# Side-chain swaps in a minibinder against a bacterial DUF664 protein

The target, a bacterial DUF664 domain-containing protein: MMNYARHTTIQAVEGLSTQELDFLVEAQSNSIGALLLHFAAVEYAYQLQTFEGRDLTEEELSEWGPALNLGEEGRKHIRGHDLAYYLARMDQVRLRTYQLFQTVGDDWLGKEEQDFWYHKPANYYFMWFHVFEDEINHRGQIRLIRKRIGRMELETK

The starting minibinder, 67 residues long: QSAEEYWALFEEIWARHYSNYKELWEALRRAAQGGPSAMTEEEFEEFAEQERQEFLPLFMEFVRGAQ

This is the structural model for those sequences.
């Protein structure tokens, strides 16, 4: 599942310039670049939660906080990067995920986190499905933004 | 979990996806303000249905693995 979502994400952003990755639909919107880094940040946070049982440190929040929170901090701190930057960060986190999954079996996926979504318990299988599902949701947003960018290019030519 | 519980979960997740897409589409429409780049409501609903149809089989794969 995760490879399929990532494949469709890569297709959705293929060929985008730094300017297009920084494009804001409105002043309060999230850029495509911020959304891509968000995928890596969310995946990293779930690595910590499920494999180490902890939240991000202050140092980790300094690095990943803007991507996790998006909004003003995302717009302020996530700009001026080319596509290769975002793809490298996403790939680095994903490779760690694969390494970590090789250390556990199917029984591990049945472990529960008691205070998760809306303070309800969830097993690790559902938690990792949410990582995948979150990327699919935002990839749909990226597809919409890209359609807008494409139409703008036709208008200026 | 029963089929009804999984269907309710799907509808909850999809409603969140759809709401996010609609909110973004409304922002795009405002930014375009009558220009040729504006996506019509009919075009948006077609886009949303395509996304739903792409997501549904992935959700069903998740359900199959959860049993």

The site was mostly helical and changed character along its length. At one end, the target presented aromatic rings, including Tyr4, Tyr125, Phe126 and Phe129. Polar Glu133, Asn137 and Gln141 followed, then hydrophobic Leu144 and Ile145, with Val25 and Glu26 on a nearby loop. Arg139, Arg143, Lys147 and Arg151 formed a positive stripe. The binder covered this surface with two helices and their connecting loop.

All structures and binding outcomes described here were computed, and none was measured in an experiment. Each variant was built from and compared with the reference, meaning the best design up to that point.

## 1. H17F/S37G

Binder His17, on helix 1, hydrogen-bonded to target Glu133 and touched Asn137. Binder Ser37, in the loop, hydrogen-bonded to target Arg148 and, through its backbone, to Arg151 and Glu155. The pair of swaps was predicted to weaken binding greatly. The binder could not be placed reliably on the target, so no contacts were available to explain the result. The starting design remained the reference.

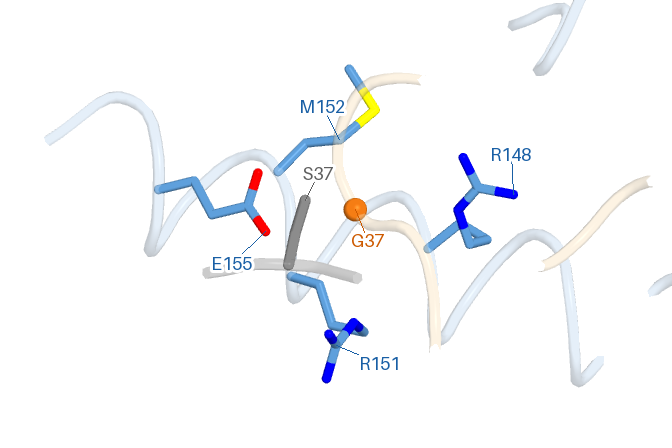
S37G, with the old side chain in gray, the new residue in orange, and target Arg148, Arg151, Met152 and Glu155 in blue. Here and below, any dashes link polar atoms that lie close in one sampled model; the discussion ignores those that don't recur across predictions.

## 2. L24E/L58F

Binder Leu24, on helix 1, lay against target Gln141, Leu144 and Ile145, while Leu58, on helix 2, reached only target Tyr4. The modelled interaction got stronger, and this variant became the reference. Glu24 kept those neighbors and added a hydrogen bond to Gln141. Phe58 reached target Met1, Tyr4, Phe129, Phe132, Glu133 and Ile136, suggesting that the ring filled space leucine had left empty. Either swap, or both, could have supplied the gain.

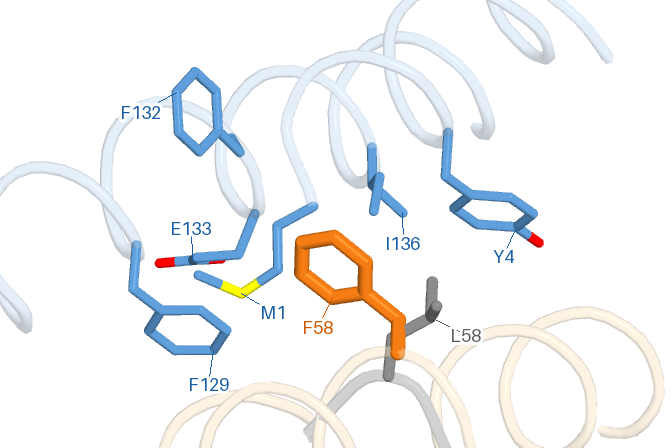
L58F among target Met1, Tyr4, Phe129, Phe132, Glu133 and Ile136.

## 3. E12D/Y21F

On binder helix 1, Glu12 hydrogen-bonded to target Trp117 and touched Tyr118, while Tyr21 hydrogen-bonded to the backbone of target Asn137. Together the swaps were predicted to be roughly neutral, and they were not kept. The shorter Asp12 scarcely reached its partners. Phe21 lost the hydrogen bond but still covered target Asn137 and Gly140, so the hydroxyl appeared dispensable.

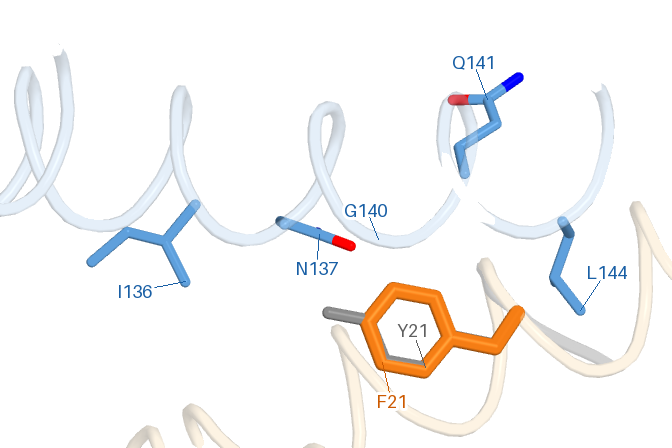
Y21F beside target Asn137, Gly140, Gln141 and Leu144.

## 4. L28M

Binder Leu28, on helix 1, sat against target Val25, Leu144 and Arg148. Methionine was predicted to strengthen binding and was carried forward. It touched the same residues, while binder Tyr21 gained contact with target Leu144. The flexible, unbranched chain may have let the helix settle more snugly.

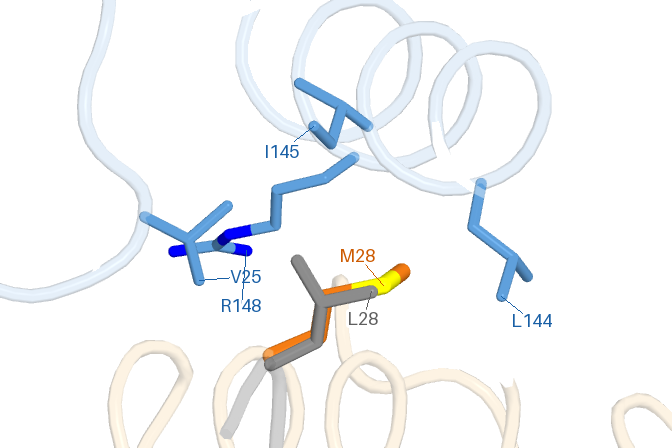
L28M with target Val25, Leu144, Ile145 and Arg148.

## 5. E54K/F62V

On binder helix 2, Glu54 formed salt bridges with target Arg139 and Arg143 and a hydrogen bond with Tyr4. Binder Phe62 rested against target Tyr125, Phe126 and Phe129. This variant was expected to be a much weaker binder. Lys54 lost those bonds and brought a positive charge near Arg143, while Val62 no longer reached Phe126. Repulsion and reduced aromatic packing may both have contributed.

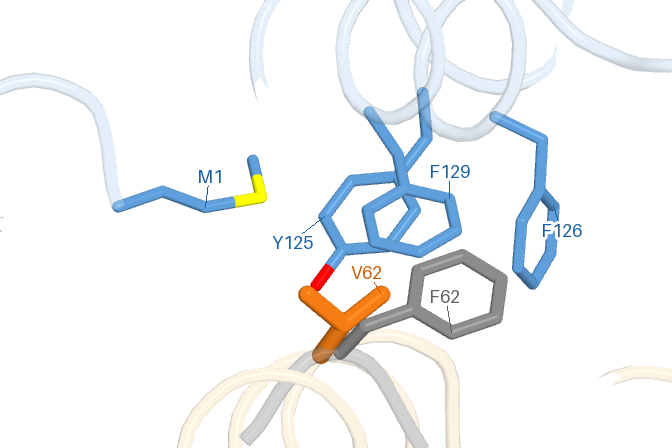
F62V facing target Met1, Tyr125, Phe126 and Phe129.

## 6. N20D/F58L

Binder Asn20, on helix 1, hydrogen-bonded to target Asn137 and Gln141, and binder Phe58 occupied the patch around target Phe129 and Phe132. The combination was predicted to be deleterious. Asp20 retained only the bond to Asn137, and Leu58 again touched only target Tyr4. Both losses were plausible causes, which this variant could not separate.

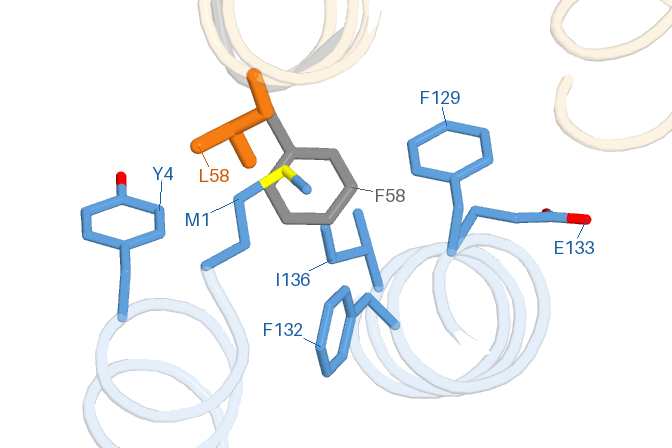
F58L amid target Met1, Tyr4, Phe129, Phe132, Glu133 and Ile136.

## 7. F44V

Binder Phe44, on helix 2, only grazed target Leu144. With valine, the modelled interaction got weaker. Val44 made no lasting target contact, and binder Tyr21 lost its hold on target Asn137. The large ring may have supported the binder's own fold, positioning other residues for the interface.

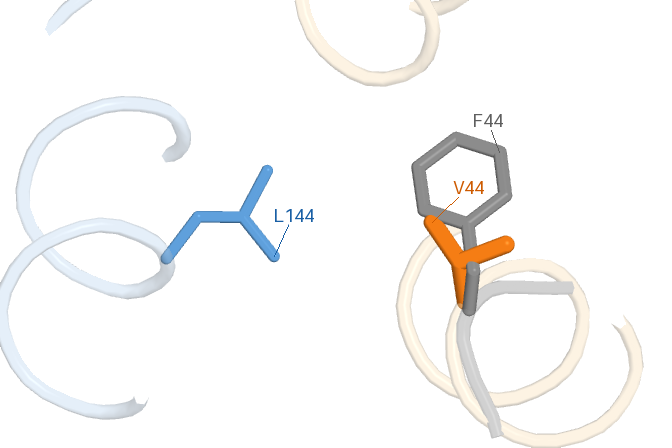
F44V near target Leu144.

## 8. A27L/A38M

Binder Ala27, on helix 1, touched target Glu26, and the backbone of Ala38, in the binder's loop, hydrogen-bonded to target Arg151. These swaps were predicted to be harmful together. Both contacts survived, but binder Arg30 lost its salt bridge to Glu26, perhaps because the bulkier Leu27 got in the way.

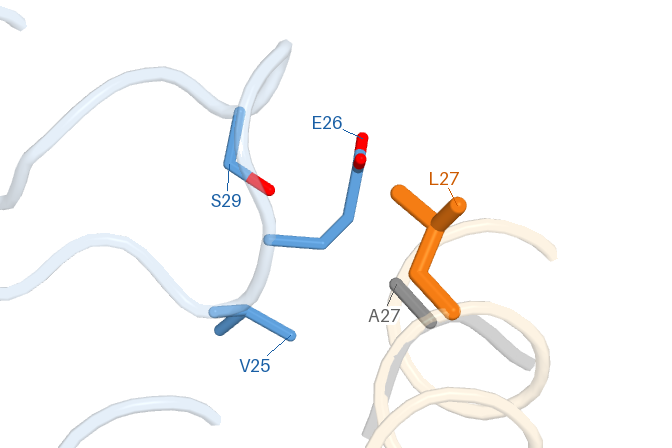
A27L next to target Val25, Glu26 and Ser29.

## 9. H17N/Y21T

Binder His17 hydrogen-bonded to both the side chain and backbone of target Glu133. Binder Tyr21 spanned target Asn137, Gly140, Gln141 and Leu144. The modelled interaction became far weaker. Asn17 kept one bond to Glu133, Thr21 reached only Leu144, and binder Asn20 let go of target Asn137. The smaller side chains probably left the middle of the interface underfilled.

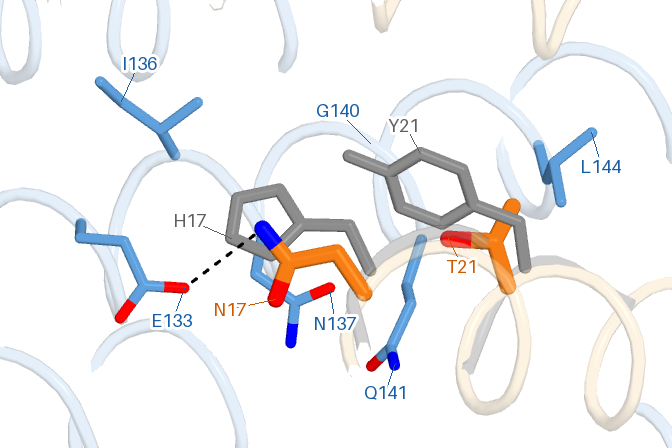
H17N/Y21T with target Glu133, Ile136, Asn137, Gly140, Gln141 and Leu144.

## 10. A27E

The methyl group of binder Ala27 lay against target Glu26. Glutamate here was predicted to weaken binding. It gained a hydrogen bond to target Ser29 but put a negative charge beside Glu26, a cost that likely outweighed the new bond.

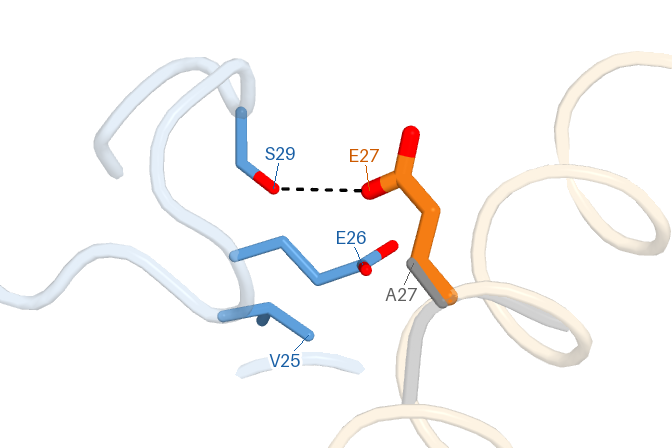
A27E beside target Val25, Glu26 and Ser29.

## 11. A27W

Binder Ala27 shared its partner, target Glu26, with binder Arg30. The tryptophan variant was expected to be a weaker binder. Trp27 touched target Glu26 and Ser29, but the Arg30 salt bridge disappeared, as it had in the leucine-containing variant. Taken together, the swaps here suggested that a small, uncharged residue fitted best.

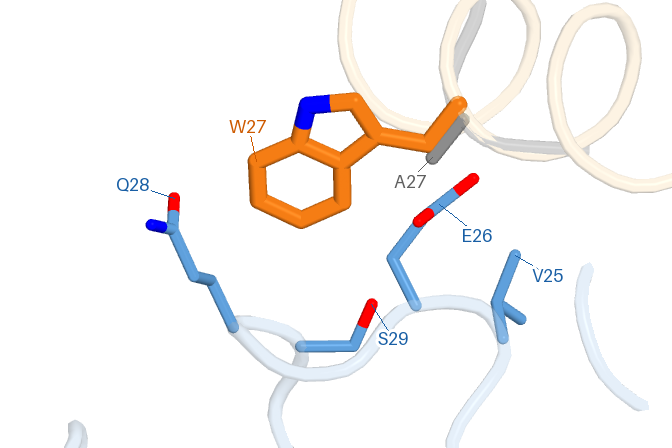
A27W alongside target Val25, Glu26, Gln28 and Ser29.

## 12. N20D

The amide of binder Asn20 linked target Asn137 and Gln141. On its own, aspartate was predicted to be harmful. It bonded only to Asn137, and binder Glu24 also lost its bond to Gln141. Asparagine can both donate and accept hydrogen bonds, whereas charged aspartate only accepts them, which may explain the disruption. This swap could therefore account for some or all of the decline in variant 6.

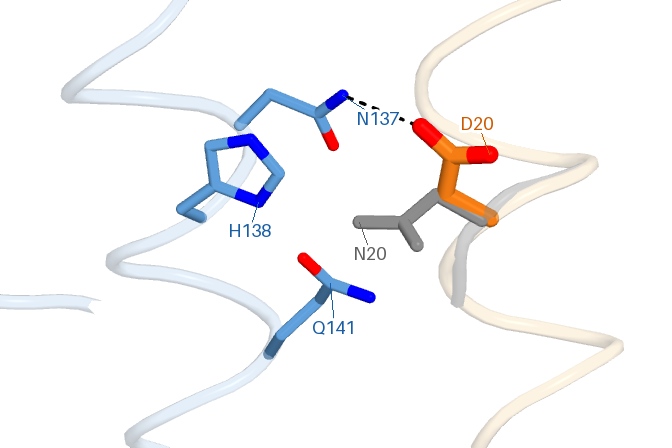
N20D facing target Asn137, His138 and Gln141.

## 13. H17F/G65A

Binder His17 was hydrogen-bonded to target Glu133, while Gly65, near the end of helix 2, just brushed target Tyr125. The pair was predicted to be strongly deleterious. Ala65 remained marginal, and Phe17 touched target Glu133, Ile136 and Asn137 without hydrogen bonding. Covering a carboxylate with a nonpolar ring was the likelier cause, although His17 was never swapped alone.

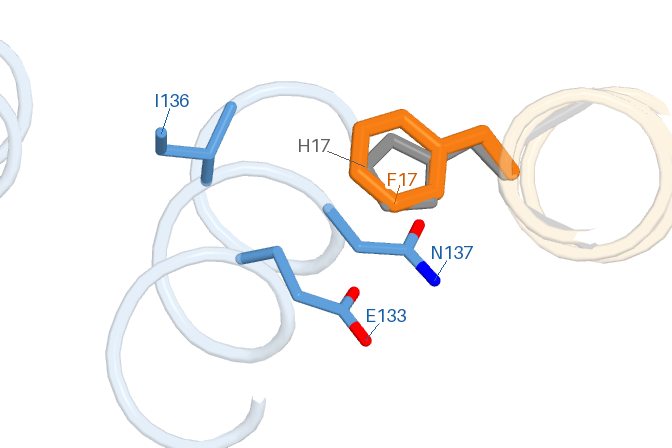
H17F with target Glu133, Ile136 and Asn137.

## 14. E51K

Binder Glu51, on helix 2, formed salt bridges with target Arg139 and Arg143. Reversing its charge made the modelled interaction weaker. Lys51 lost both bridges and sat close to Arg143, consistent with the target's positive stripe preferring an acidic partner.

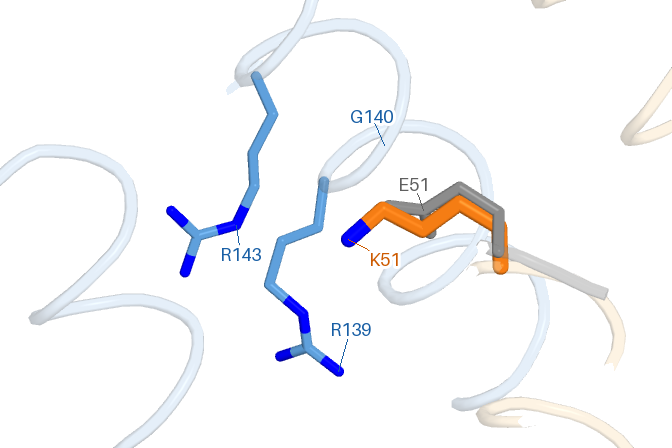
E51K opposite target Arg139, Gly140 and Arg143.

## 15. Y21Q

The ring of binder Tyr21 lay across target Asn137, Gly140, Gln141 and Leu144. Glutamine was predicted to weaken binding sharply. It retained only the Leu144 contact. Glycine leaves a shallow hollow on a helix, and a flat ring probably filled the one at Gly140. That reading also fitted the earlier variants containing phenylalanine and threonine.

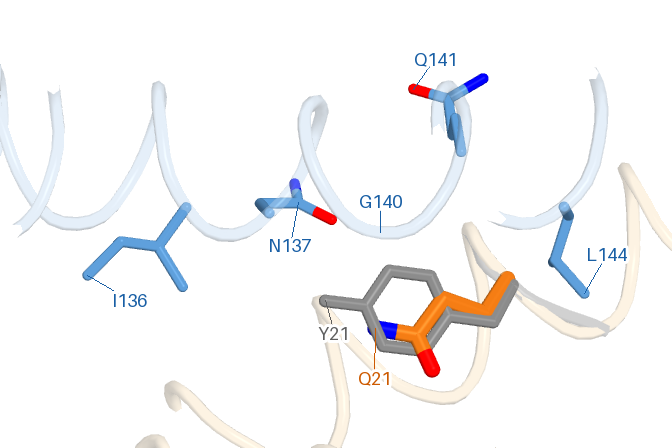
Y21Q near target Asn137, Gly140, Gln141 and Leu144.

## 16. E54N/F62V

Binder Glu54 bonded to target Tyr4, Arg139 and Arg143, and binder Phe62 met target Tyr125, Phe126 and Phe129. The result was expected to be a far weaker binder. Asn54 hardly reached the target, and Val62 again missed Phe126. Since asparagine is uncharged, repulsion was apparently unnecessary for a large decline, but the lost salt bridges and the lost ring remained confounded.

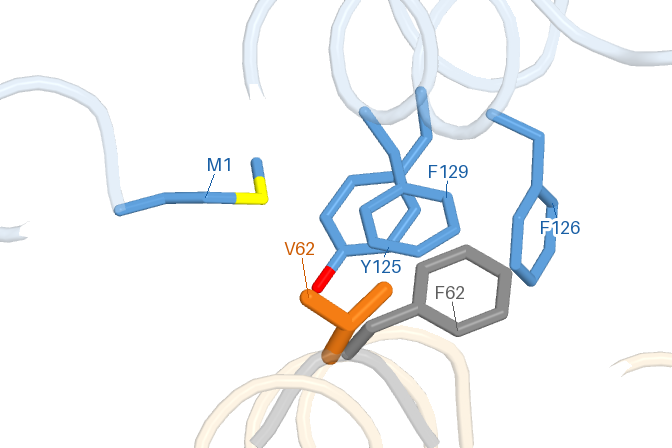
F62V beside target Met1, Tyr125, Phe126 and Phe129.

## 17. E12W/G65V

Binder Glu12 hydrogen-bonded to target Trp117 and touched Tyr118, while binder Gly65 sat at the fringe of target Tyr125. The modelled interaction got much weaker. Trp12 touched only Trp117, and Val65 now rested on Tyr125. The contacts explained little, since variant 3 had shed the same hydrogen bond at no evident cost. Added bulk at either position was a possible cause.

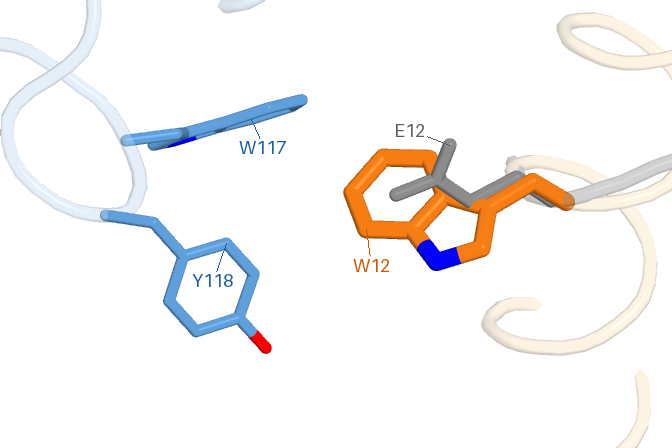
E12W with target Trp117 and Tyr118.

## 18. F62Y

Binder Phe62 nestled among target Tyr125, Phe126 and Phe129, with a backbone hydrogen bond to Tyr125. Tyrosine was predicted to be beneficial, and this variant became the reference. Tyr62 preserved the aromatic packing, but its contacts were unchanged and did not reveal why the hydroxyl helped.

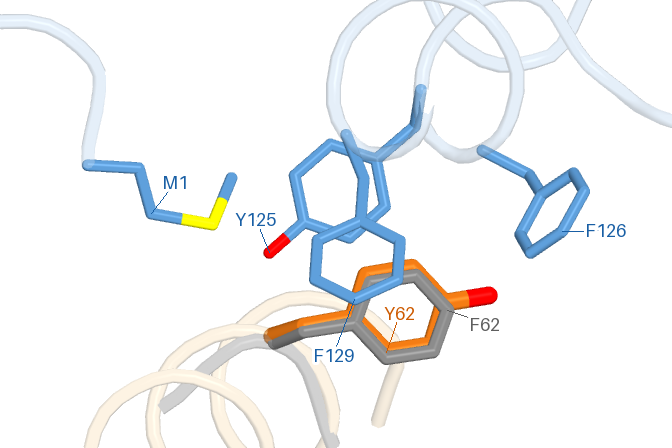
F62Y among target Met1, Tyr125, Phe126 and Phe129.

## The final design and what the predictions favor

The best design overall carried L24E/L28M/L58F/F62Y: QSAEEYWALFEEIWARHYSNYKEEWEAMRRAAQGGPSAMTEEEFEEFAEQERQEFLPFFMEYVRGAQ

It was expected to be a much stronger binder than the starting design, and its interface was modelled with confidence.

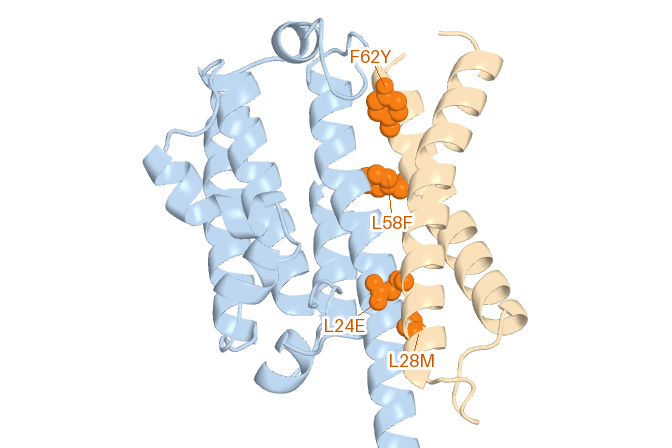
The final complex, with the target in pale blue, the binder in pale orange and the swapped side chains as orange spheres.

At the center of the interface, the predictions favor an aromatic ring at binder position 21, over target Gly140. Beside it they favor hydrogen-bonding side chains: His17 for target Glu133, and Asn20 for target Asn137 and Gln141. Single swaps support the roles of positions 20 and 21, while the case for His17 rests on paired ones.

Against the target's aromatic end, they favor binder Tyr62 and probably Phe58, whose gain was shared with Glu24. Near target Leu144, binder Met28 is preferred to leucine. Opposite target Arg139 and Arg143, they favor glutamate at binder position 51 and probably at 54.

The predictions argue against placing like charges together, enlarging binder Ala27, adding bulk at positions 12 and 65 together, or trading the binder's aromatic rings for smaller side chains. That caution extends to Phe44, which appears to support the interface while making almost no contact with the target.